The nanobody in this study covered a patch of N-acylglucosamine-6-phosphate 2-epimerase from Thermotogae made up of several loops, the adjoining strands and short stretches of helix. The patch offered basic and histidine side chains in one area, and proline, isoleucine and tyrosine in another.

Target sequence: MLNFHELLSSEKPLLIVSLPENSLDYARAAIDNGADAIKLHVNLKHRVTGQIHTSWKAIKSEVEKIKELNCCMGIVPGTETMASPSEIKEMEDSGFSFFDVYIDYAPLYLLNSNMAKMLALNYTYELYMVKHLVLIGADAVEVSIINPSDYGKPLTLLDITKYKEILSMTELPAFVPTQKKISSTECERLLEMGFRGIIIGPIVTGVNLRDFSKAVREYGKVIHG

Starting nanobody: QVQLVESGGGSVQAGGSLRLSCAASGSTSSIAEYGWFRQAPGKEREGVAALIPVLNAPYYANSVKGRFTVSLDNAKNTVYLQMNSLKPEDTALYYCAAGDSFFEFFIRRSDFQYWGQGTQVTVSA

This is the structural model for those sequences.
């Protein structure tokens, strides 16, 4: 099993799969169908009630089961509510090799972690901000620049233009999340442009286990193919 | 520019069923998320269910999970809330809501811009 730094050093394009649920079933399905790394999420707000329902404390025991898969694991430790420094240390000790955060929510103590640092821009930032990420300790960039009102819509030439702009401004490994409804064929084009990999999530995988498994297999075939 | 009209409310005895409907009109292609909310007298409005068409995914508050089902008829631009095994504590004014954006991983709750007038549901013991 390769940790995230080791994956970044390989020559092959990478598929990272965001899990709809922090469970062994979804983790196993992702790995079995071609994911190079999986990404778990904590401190999410329940869509209906708005209350935090996926704390680190709540998922620790399930993470121990997922760890037995010997896969590369990443974690989103929060946004408005962020995992504490002690919780970040526990995540390190539980086998997570990278975290993924929007920089506007990321407190400075995250820089103290031994995990690899995937830093995400959001659509409200000017693209040139990517130039500065290496100096603050980023190991990778998540190019999460789509306005939420455009989630699920097809890629446009404007999106491609912005993606190329980011690639021209950084030497960091850059990953495109499927915030637009990016087909597996379109992923090939993004990799040819120079992106290090693709992060797929519910917009292209759906949320039920069967649809998720089929989507991971489809994208894995194309990305690794 | 989206209008939402609820219907299907009424009175029912505990254990009964009701089906609420919410017809959407106007710029409905811009709708990214539907929600059902309720407000009992003297209480704050609370979320009951949500549906994100792009994800084909329904979501429920714990208090109604297993009893309520949200669904969407795209051809009619109508969202439904099927309420089974109703309890007196389900008595409330039920609102349909819609928003023009959503967050993929529920990092924060989406804001809903459009709201219906509400339909009353009363469940007697």
């Amino acid at each position: 099993m390769l940790n995230f730094h080791e994956l970044l050093s390989s020559e092959k394009p990478l598929l990272i799969v965001s899990l709809p649920e922090n469970s062994l079933d979804y983790a196993r399905a992702a790995i079995d169908n071609g994911a190079d790394a999986i990404k778990l999420h904590v401190n999410l707000k329940h869509r209906v009630t708005g209350q935090i329902h996926t704390s680190w404390k709540a998922i620790k025991s399930e993470v121990e089961k997922i760890k037995e898969l010997n896969c590369c694991m990443g974690i989103v430790p929060g946004t408005e509510t962020m995992a504490s420094p002690s919780e970040i240390k526990e995540m390190e000790d539980s086998g997570f090799s990278f975290f993924d955060v929007y920089i506007d929510y990321a407190p400075l103590y995250l820089l103290n972690s031994n995990m690899a640092k995937m830093l995400a821009l959001n659509y409200t930032y000017e693209l040139y901000m990517v130039k500065h990420l290496v100096l603050i300790g980023a190991d990778a960039v998540e190019v999460s620049i789509i306005n939420p009102s455009d989630y699920g819509k097809p890629l446009t030439l404007l999106d491609i233009t912005k993606y190329k702009e980011i690639l021209s401004m950084t030497e960091l490994p850059a990953f495109v999340p499927t915030q637009k409804k990016i087909s597996s064929t379109e992923c090939e084009r993004l990799l040819e442009m120079g992106f290090r990999g693709i992060i797929i999530g519910p917009i292209v995988t759906g949320v039920n286990l069967r649809d998720f498994s089929k989507a991971v297999r489809e994208y894995g075939k194309v990305i690794h193919g | 520019q989206v209008q939402l009209v609820e219907s299907g409310g009424g009175s029912v005895q505990a254990g009964g069923s009701l089906r609420l409907s919410c017809a959407a009109s106007g710029s409905t292609s811009s709708i990214a998320e539907y929600g059902w909310f309720r407000q009992a007298p003297g209480k704050e409005r609370e979320g009951v269910a949500a549906l994100i068409p792009v994800l084909n995914a329904p979501y429920y508050a714990n208090s109604v999970k297993g009893r309520f089902t949200v669904s969407l008829d795209n051809a009619k631009n109508t969202v439904y809330l099927q309420m089974n095994s109703l309890k007196p504590e389900d008595t409330a004014l039920y609102y349909c809501a819609a928003g023009d954006s959503f967050f993929e991983f529920f990092i924060r709750r989406s804001d809903f811009q459009y709201w219906g007038q509400g339909t009353q549901v009363t469940v007697s013991a």

Residues were numbered sequentially along each chain, without an antibody numbering scheme. The binder's CDR3 reached from target Arg47 to Pro148, Tyr151, Pro202 and Ile203, while CDR2 also met Arg47 and the Pro202–Ile203 pair. Every structure and every judgment of binding here came from computation, and none from experiment. Each round altered the current lead, initially the starting nanobody, and was compared with it.

## Round 1: positions 55 and 109

The first replacements in the binder were leucine 55 to arginine and arginine 109 to threonine. Leu55 had rested against target Pro202 and Ile203, and Arg109 against Gly50. Computed binding went down sharply, and the pair was discarded. No reliable complex emerged. A charge probably suited the nonpolar proline and isoleucine poorly, although either change could have been responsible.

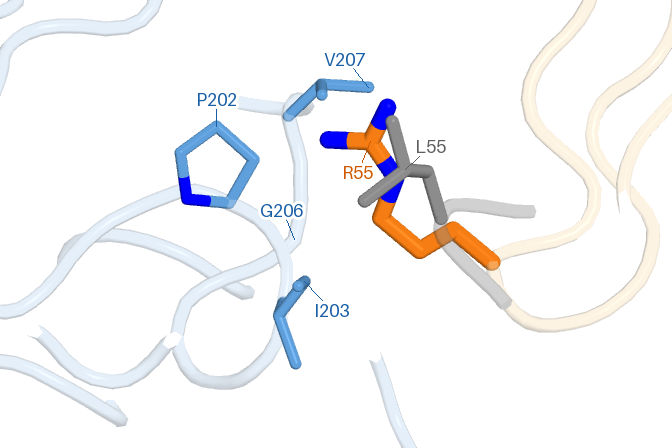
Leucine 55 to arginine, overlaid on the lead's pose near target Pro202 and Ile203, with the old side chain gray, the new one orange and target residues blue. Here and below, any dashes link polar atoms that lie close in one sampled model; only those that persist from model to model count as bonds in the text.

## Round 2: positions 101 and 109

Serine 101 to glycine was combined with arginine 109 to serine. The serine had touched target Pro148 and Ser149, and the arginine Gly50. The calculation strongly disfavored the variant, which was dropped. Its placement was uncertain, but shortening both side chains may have cost contact and loosened CDR3.

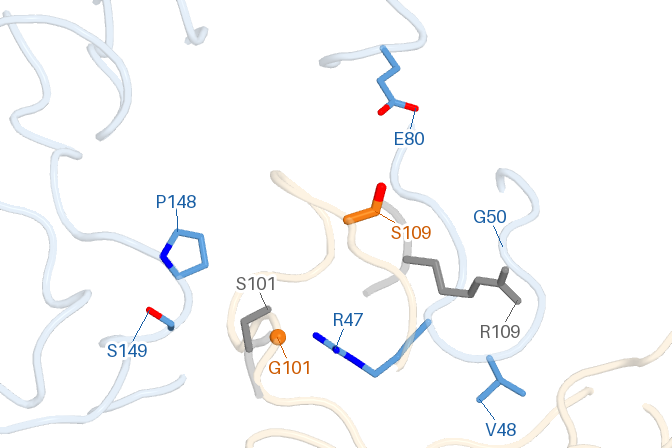
Serine 101 to glycine and arginine 109 to serine, overlaid on the lead's pose near target Gly50, Pro148 and Ser149.

## Round 3: positions 101 and 109

The same residues, lying against target Pro148, Ser149 and Gly50, were changed differently: serine 101 to phenylalanine and arginine 109 to aspartate. By the model, this design was far less likely to bind, so the lead stood. It had no dependable pose. Loss of Arg109 was common to all three rounds, which suggested that it mattered, though it was never replaced alone.

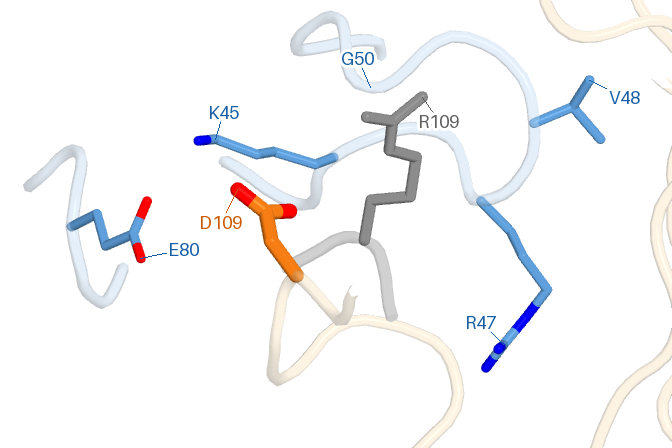
Arginine 109 to aspartate, overlaid on the lead's pose near target Arg47, Gly50 and Glu80.

## Round 4: position 103

This round changed phenylalanine 103 to tryptophan. The binder's ring had lain on target Pro148, and its backbone had hydrogen-bonded to Arg47. Computed binding was essentially unchanged, and phenylalanine stayed. Tryptophan made the same contacts, so the extra ring area apparently added little.

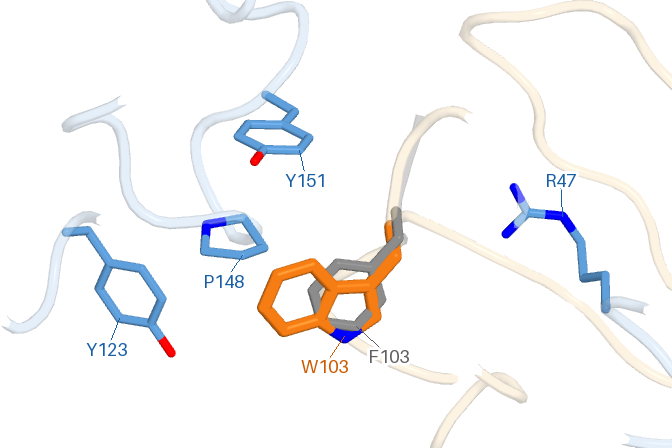
Phenylalanine 103 to tryptophan, beside target Arg47, Pro148 and Tyr151.

## Round 5: position 106

Next came phenylalanine 106 to tyrosine, at a residue that had leaned on target Arg47 and shared a backbone hydrogen bond with Lys45. The replacement was predicted to improve binding and became the current lead. Tyrosine kept both interactions, so the contacts did not explain the gain. Its hydroxyl may simply have suited these polar surroundings.

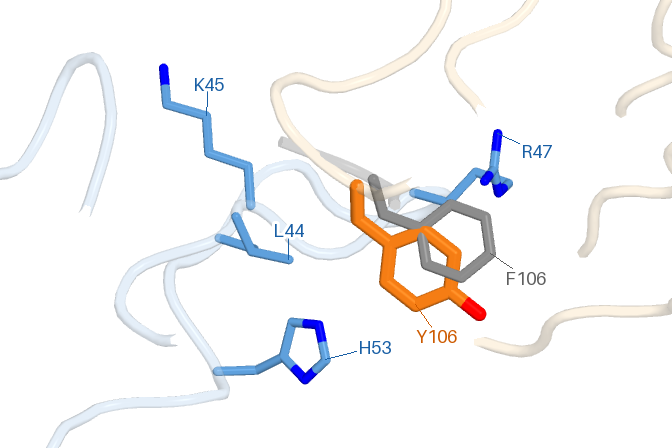
Phenylalanine 106 to tyrosine, beside target Leu44, Lys45, Arg47 and His53.

## Round 6: positions 105 and 106

Phenylalanine 105 to tyrosine accompanied tyrosine 106 to aspartate. Phe105 had nestled among target Ser18, His41 and Pro202, while Tyr106 had met Lys45 and Arg47. The pair was expected to hurt binding severely and was set aside. The model found no convincing arrangement. One possibility was that the site around position 105 could not accommodate a hydroxyl, but this round could not separate the two changes.

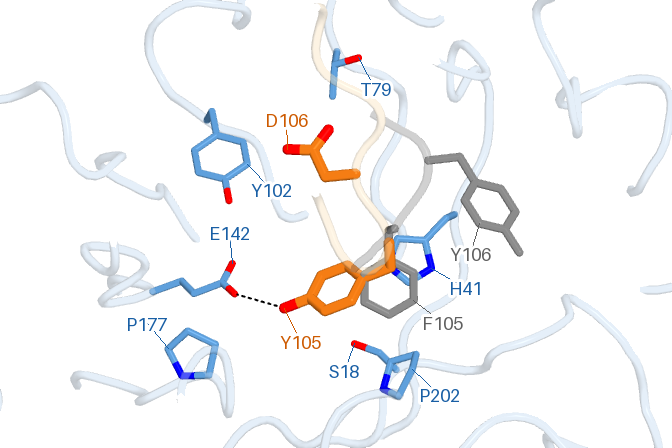
Phenylalanine 105 to tyrosine and tyrosine 106 to aspartate, with target Ser18, His41, Thr79 and Pro202.

## Round 7: positions 55 and 107

Leucine 55 to methionine was paired with isoleucine 107 to proline. The leucine had covered target Pro202 and Ile203, and the isoleucine target Thr79 and Tyr102. Computed binding fell steeply, leaving the lead in place. No trustworthy pose was obtained. Methionine preserved nonpolar character, so proline, which restricts the backbone, seemed the likelier cause.

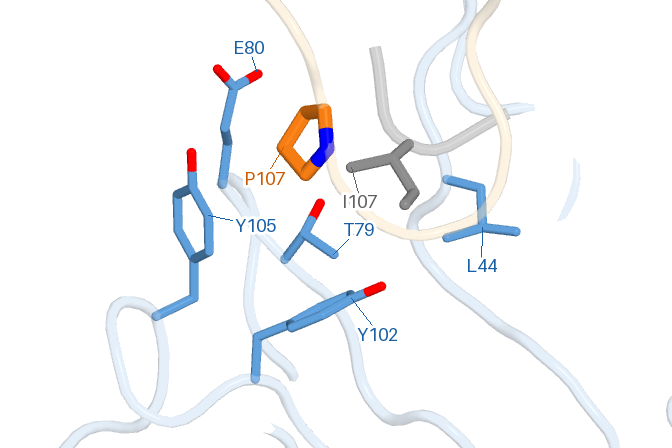
Isoleucine 107 to proline, near target Leu44, Thr79 and Tyr102.

## Round 8: positions 102 and 103

Here the replacements were phenylalanine 102 to isoleucine and phenylalanine 103 to tryptophan. Binder Phe102 had contacted target Tyr151 and Ile203, and Phe103 had engaged Pro148 and Arg47. The combination was strongly disfavored by the calculation and was not kept. Its binding mode was unresolved. Because tryptophan alone had been neutral, suspicion fell on losing the ring at 102, perhaps aggravated by a bulkier neighbor.

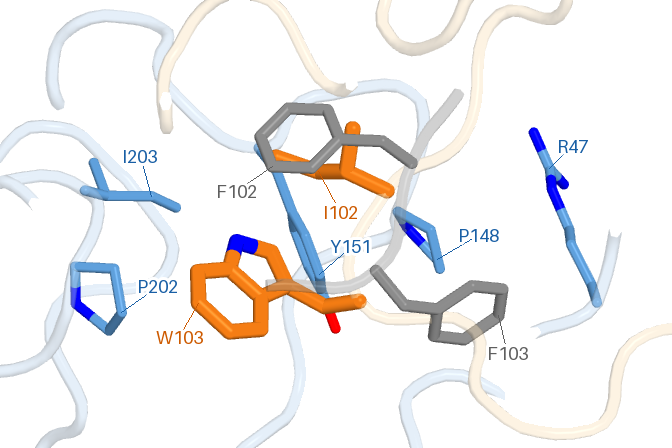
Phenylalanine 102 to isoleucine and phenylalanine 103 to tryptophan, near target Pro148, Tyr151 and Ile203.

## Round 9: positions 59 and 104

Tyrosine 59 to glutamate was tried with glutamate 104 to tryptophan. Tyr59 had rested on target Arg47. Glu104 had lain along Gly201, Pro202 and Ile203, hydrogen-bonding to the Ile203 backbone and, through its own backbone, to Arg47. The changes were predicted to impair binding greatly and were abandoned.

Glu59 formed a salt bridge with target Arg47 and a hydrogen bond to His46. Trp104 touched Arg47, Pro202 and Val207 but lacked glutamate's hydrogen bonds. Binder Ala57 gained a backbone bond to Arg47, while Phe103 and Tyr106 lost theirs to Arg47 and Lys45. The bulky ring had probably disturbed CDR3 more than the new bonds could repay.

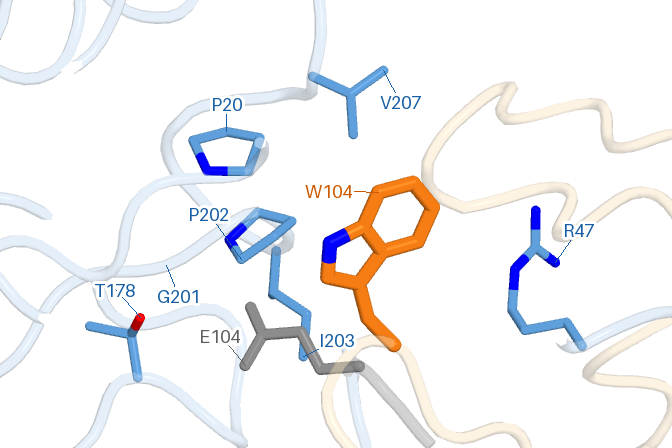
Glutamate 104 to tryptophan, near target Arg47, Pro202, Ile203 and Val207.

## Round 10: positions 102 and 107

This variant carried phenylalanine 102 to tyrosine and isoleucine 107 to aspartate. The phenylalanine had touched target Tyr151 and Ile203, and the isoleucine target Thr79 and Tyr102. The model rated it much less likely to bind, and it went no further. It could not be placed with confidence. Both replacements added polarity at packing sites, and either might have been costly.

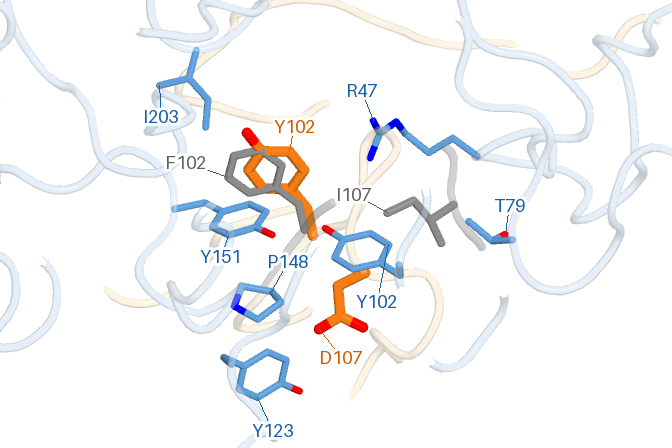
Phenylalanine 102 to tyrosine and isoleucine 107 to aspartate, overlaid on the lead's pose near target Thr79, Tyr102, Tyr151 and Ile203.

## Round 11: positions 58 and 106

Proline 58 to threonine was joined by tyrosine 106 to glutamate. Pro58 had made no consistent contact, whereas Tyr106 had lain on target Arg47 and bonded to the Lys45 backbone. Computed binding went up, and both replacements entered the current lead.

Glu106 settled against target Leu44 and Lys45, hydrogen-bonding to the Lys45 backbone and to Thr79, and binder Val54 gained contact with Ile203. An acid plausibly suited this basic loop. Thr58 still had no regular target partner, but it could have helped by reshaping CDR2.

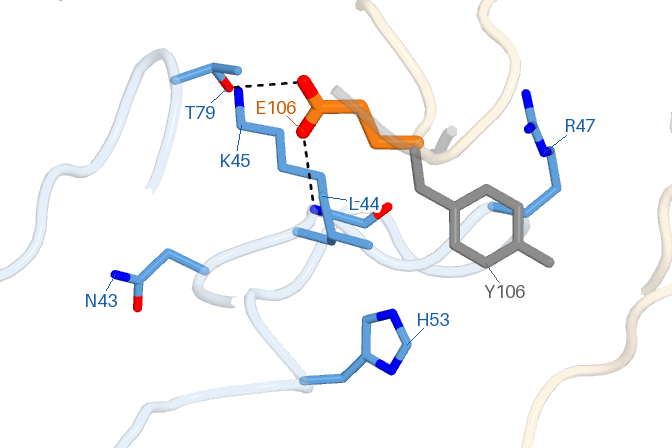
Tyrosine 106 to glutamate, beside target Leu44, Lys45, Arg47 and Thr79.

## Round 12: position 102

The sole replacement was phenylalanine 102 to asparagine, where the binder's ring had bridged target Tyr151 and Ile203. It was expected to hurt binding badly, and phenylalanine was retained. No credible complex was predicted. A small polar amide presumably could not supply the ring's broad nonpolar surface.

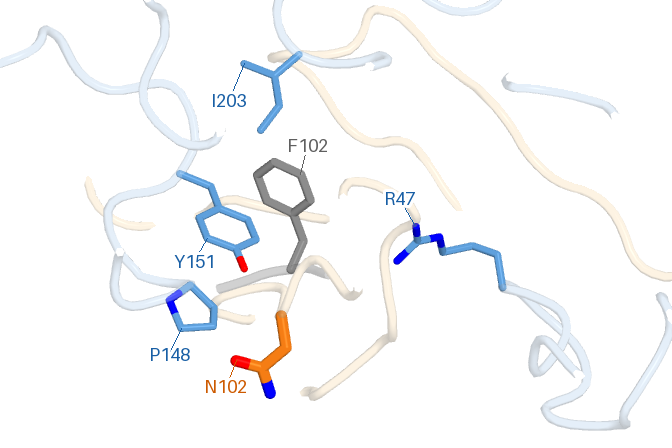
Phenylalanine 102 to asparagine, overlaid on the lead's pose near target Tyr151 and Ile203.

## Round 13: positions 102 and 103

Phenylalanine 102 to isoleucine returned, now with phenylalanine 103 to glutamine. The first ring had met target Tyr151 and Ile203, and the second Pro148, with a backbone bond from residue 103 to Arg47. The calculation disfavored the pair, so the lead was unchanged.

Ile102 reached only Tyr151, and binder Val54 also lost touch with Ile203. Gln103 kept the Arg47 bond but left Pro148. Poorer coverage of target Ile203 was a plausible cause.

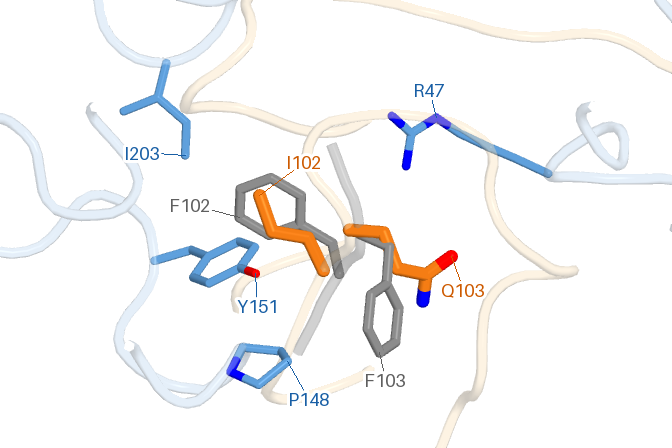
Phenylalanine 102 to isoleucine and phenylalanine 103 to glutamine, near target Arg47, Pro148, Tyr151 and Ile203.

## Round 14: positions 52 and 55

Isoleucine 52 to aspartate and leucine 55 to aspartate both lay in CDR2. Ile52 had pressed against target Arg47, and Leu55 against Pro202 and Ile203. A large drop in computed binding ruled the variant out. Its pose was indeterminate. Even with an arginine nearby, burying charges in place of nonpolar contacts was probably too expensive.

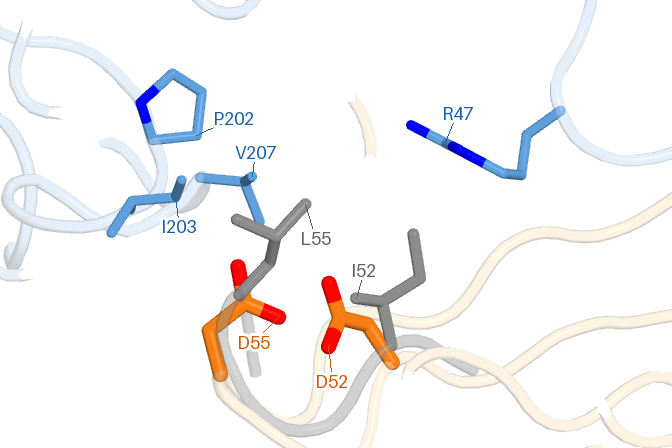
Isoleucine 52 to aspartate and leucine 55 to aspartate, overlaid on the lead's pose near target Arg47, Pro202 and Ile203.

## Round 15: positions 55 and 107

Leucine 55 to tyrosine was tested alongside isoleucine 107 to glutamate. Leu55 had covered target Pro202 and Ile203. In this lead, Ile107 had touched Lys45 and Arg47 and shared a backbone hydrogen bond with Lys45. The variant was far less likely to bind, by the model, and was rejected. Without a reliable pose, crowding at 55 and an ill-placed charge at 107 both remained possible explanations.

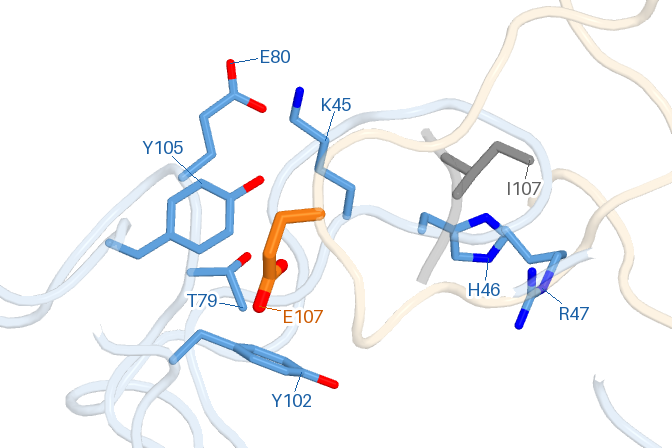
Isoleucine 107 to glutamate, overlaid on the lead's pose near target Lys45, Arg47, Thr79 and Glu80.

## Round 16: positions 103 and 106

Phenylalanine 103 to glutamine was combined with glutamate 106 to aspartate. Phe103 had touched target Pro148 and bonded to Arg47, while Glu106 had engaged Leu44, Lys45 and Thr79. Together they were predicted to improve binding, and the variant became the current lead.

Gln103 gave up Pro148 but preserved its backbone bond to Arg47. Asp106 lost the Thr79 bond, formed a salt bridge with Arg47, and hydrogen-bonded to His53 and the Lys45 backbone, while touching Leu44 and His46. The shorter acid appeared well placed, although neither replacement was tested alone. In hindsight, the losses in rounds 6 and 13 more probably arose from binder Tyr105 and Ile102.

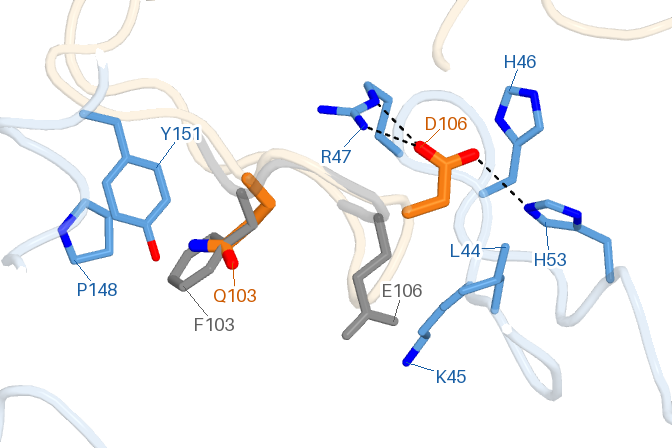
Phenylalanine 103 to glutamine and glutamate 106 to aspartate, near target Lys45, Arg47, His53 and Pro148.

## Round 17: position 100

Aspartate 100 to glycine altered a binder residue that had only grazed target Ser149. The calculation showed no clear preference, and aspartate remained. Glycine was equally peripheral, suggesting that this side chain contributed little.

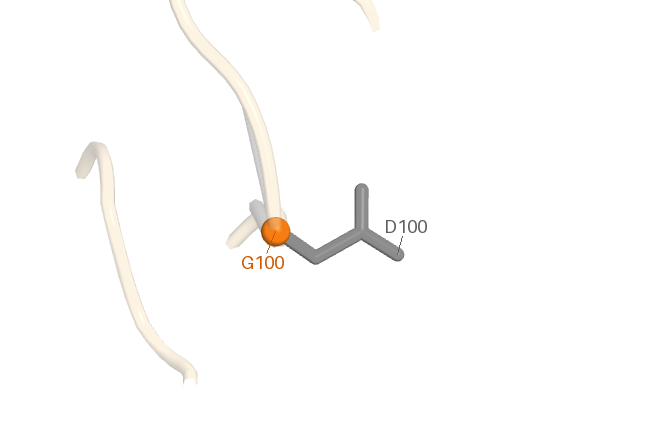
Aspartate 100 to glycine, with no target residue near enough to be drawn.

## What the predictions favored

The best design overall was that of round 16, which carried proline 58 to threonine, phenylalanine 103 to glutamine and phenylalanine 106 to aspartate. Its interface was modelled confidently, and its predicted binding was far better than that of the starting nanobody.

Final nanobody: QVQLVESGGGSVQAGGSLRLSCAASGSTSSIAEYGWFRQAPGKEREGVAALIPVLNATYYANSVKGRFTVSLDNAKNTVYLQMNSLKPEDTALYYCAAGDSFQEFDIRRSDFQYWGQGTQVTVSA

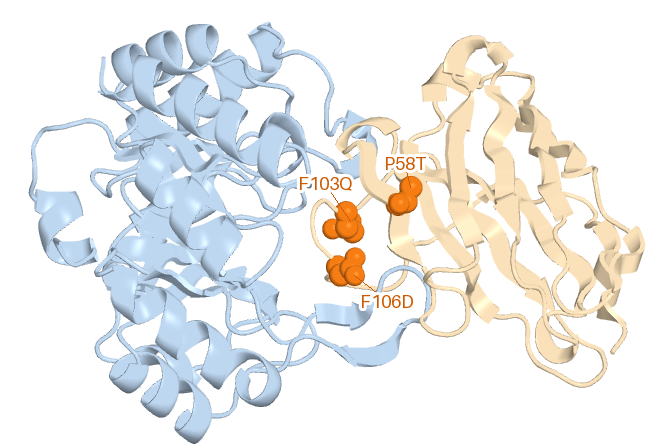
The final complex, with the target pale blue, the binder pale orange and side chains that differ from the start as orange spheres.

At the target's basic loop, the predictions favored a polar or acidic residue at binder position 106, with aspartate reaching Arg47 and His53 in the best design. Backbone hydrogen bonds from binder residues 103, 106 and 110 tied CDR3 to Lys45 and Arg47. Position 103 accepted quite different side chains, and position 100 tolerated glycine.

Around target Tyr151, Pro202 and Ile203, the predictions favored nonpolar cover from binder Leu55, Phe105 and especially Phe102, together with Glu104 bonding to the Ile203 backbone. Binder Ile52, Tyr59, Ser101, Ile107 and Arg109 also seemed worth keeping. Apart from Phe102, all these residues were changed only in pairs, so their individual importance was less certain. The changes to avoid, by the model, were removing the ring at 102, putting charge at 52, 55 or 107, adding bulk at 104 or a hydroxyl at 105, and placing proline at 107.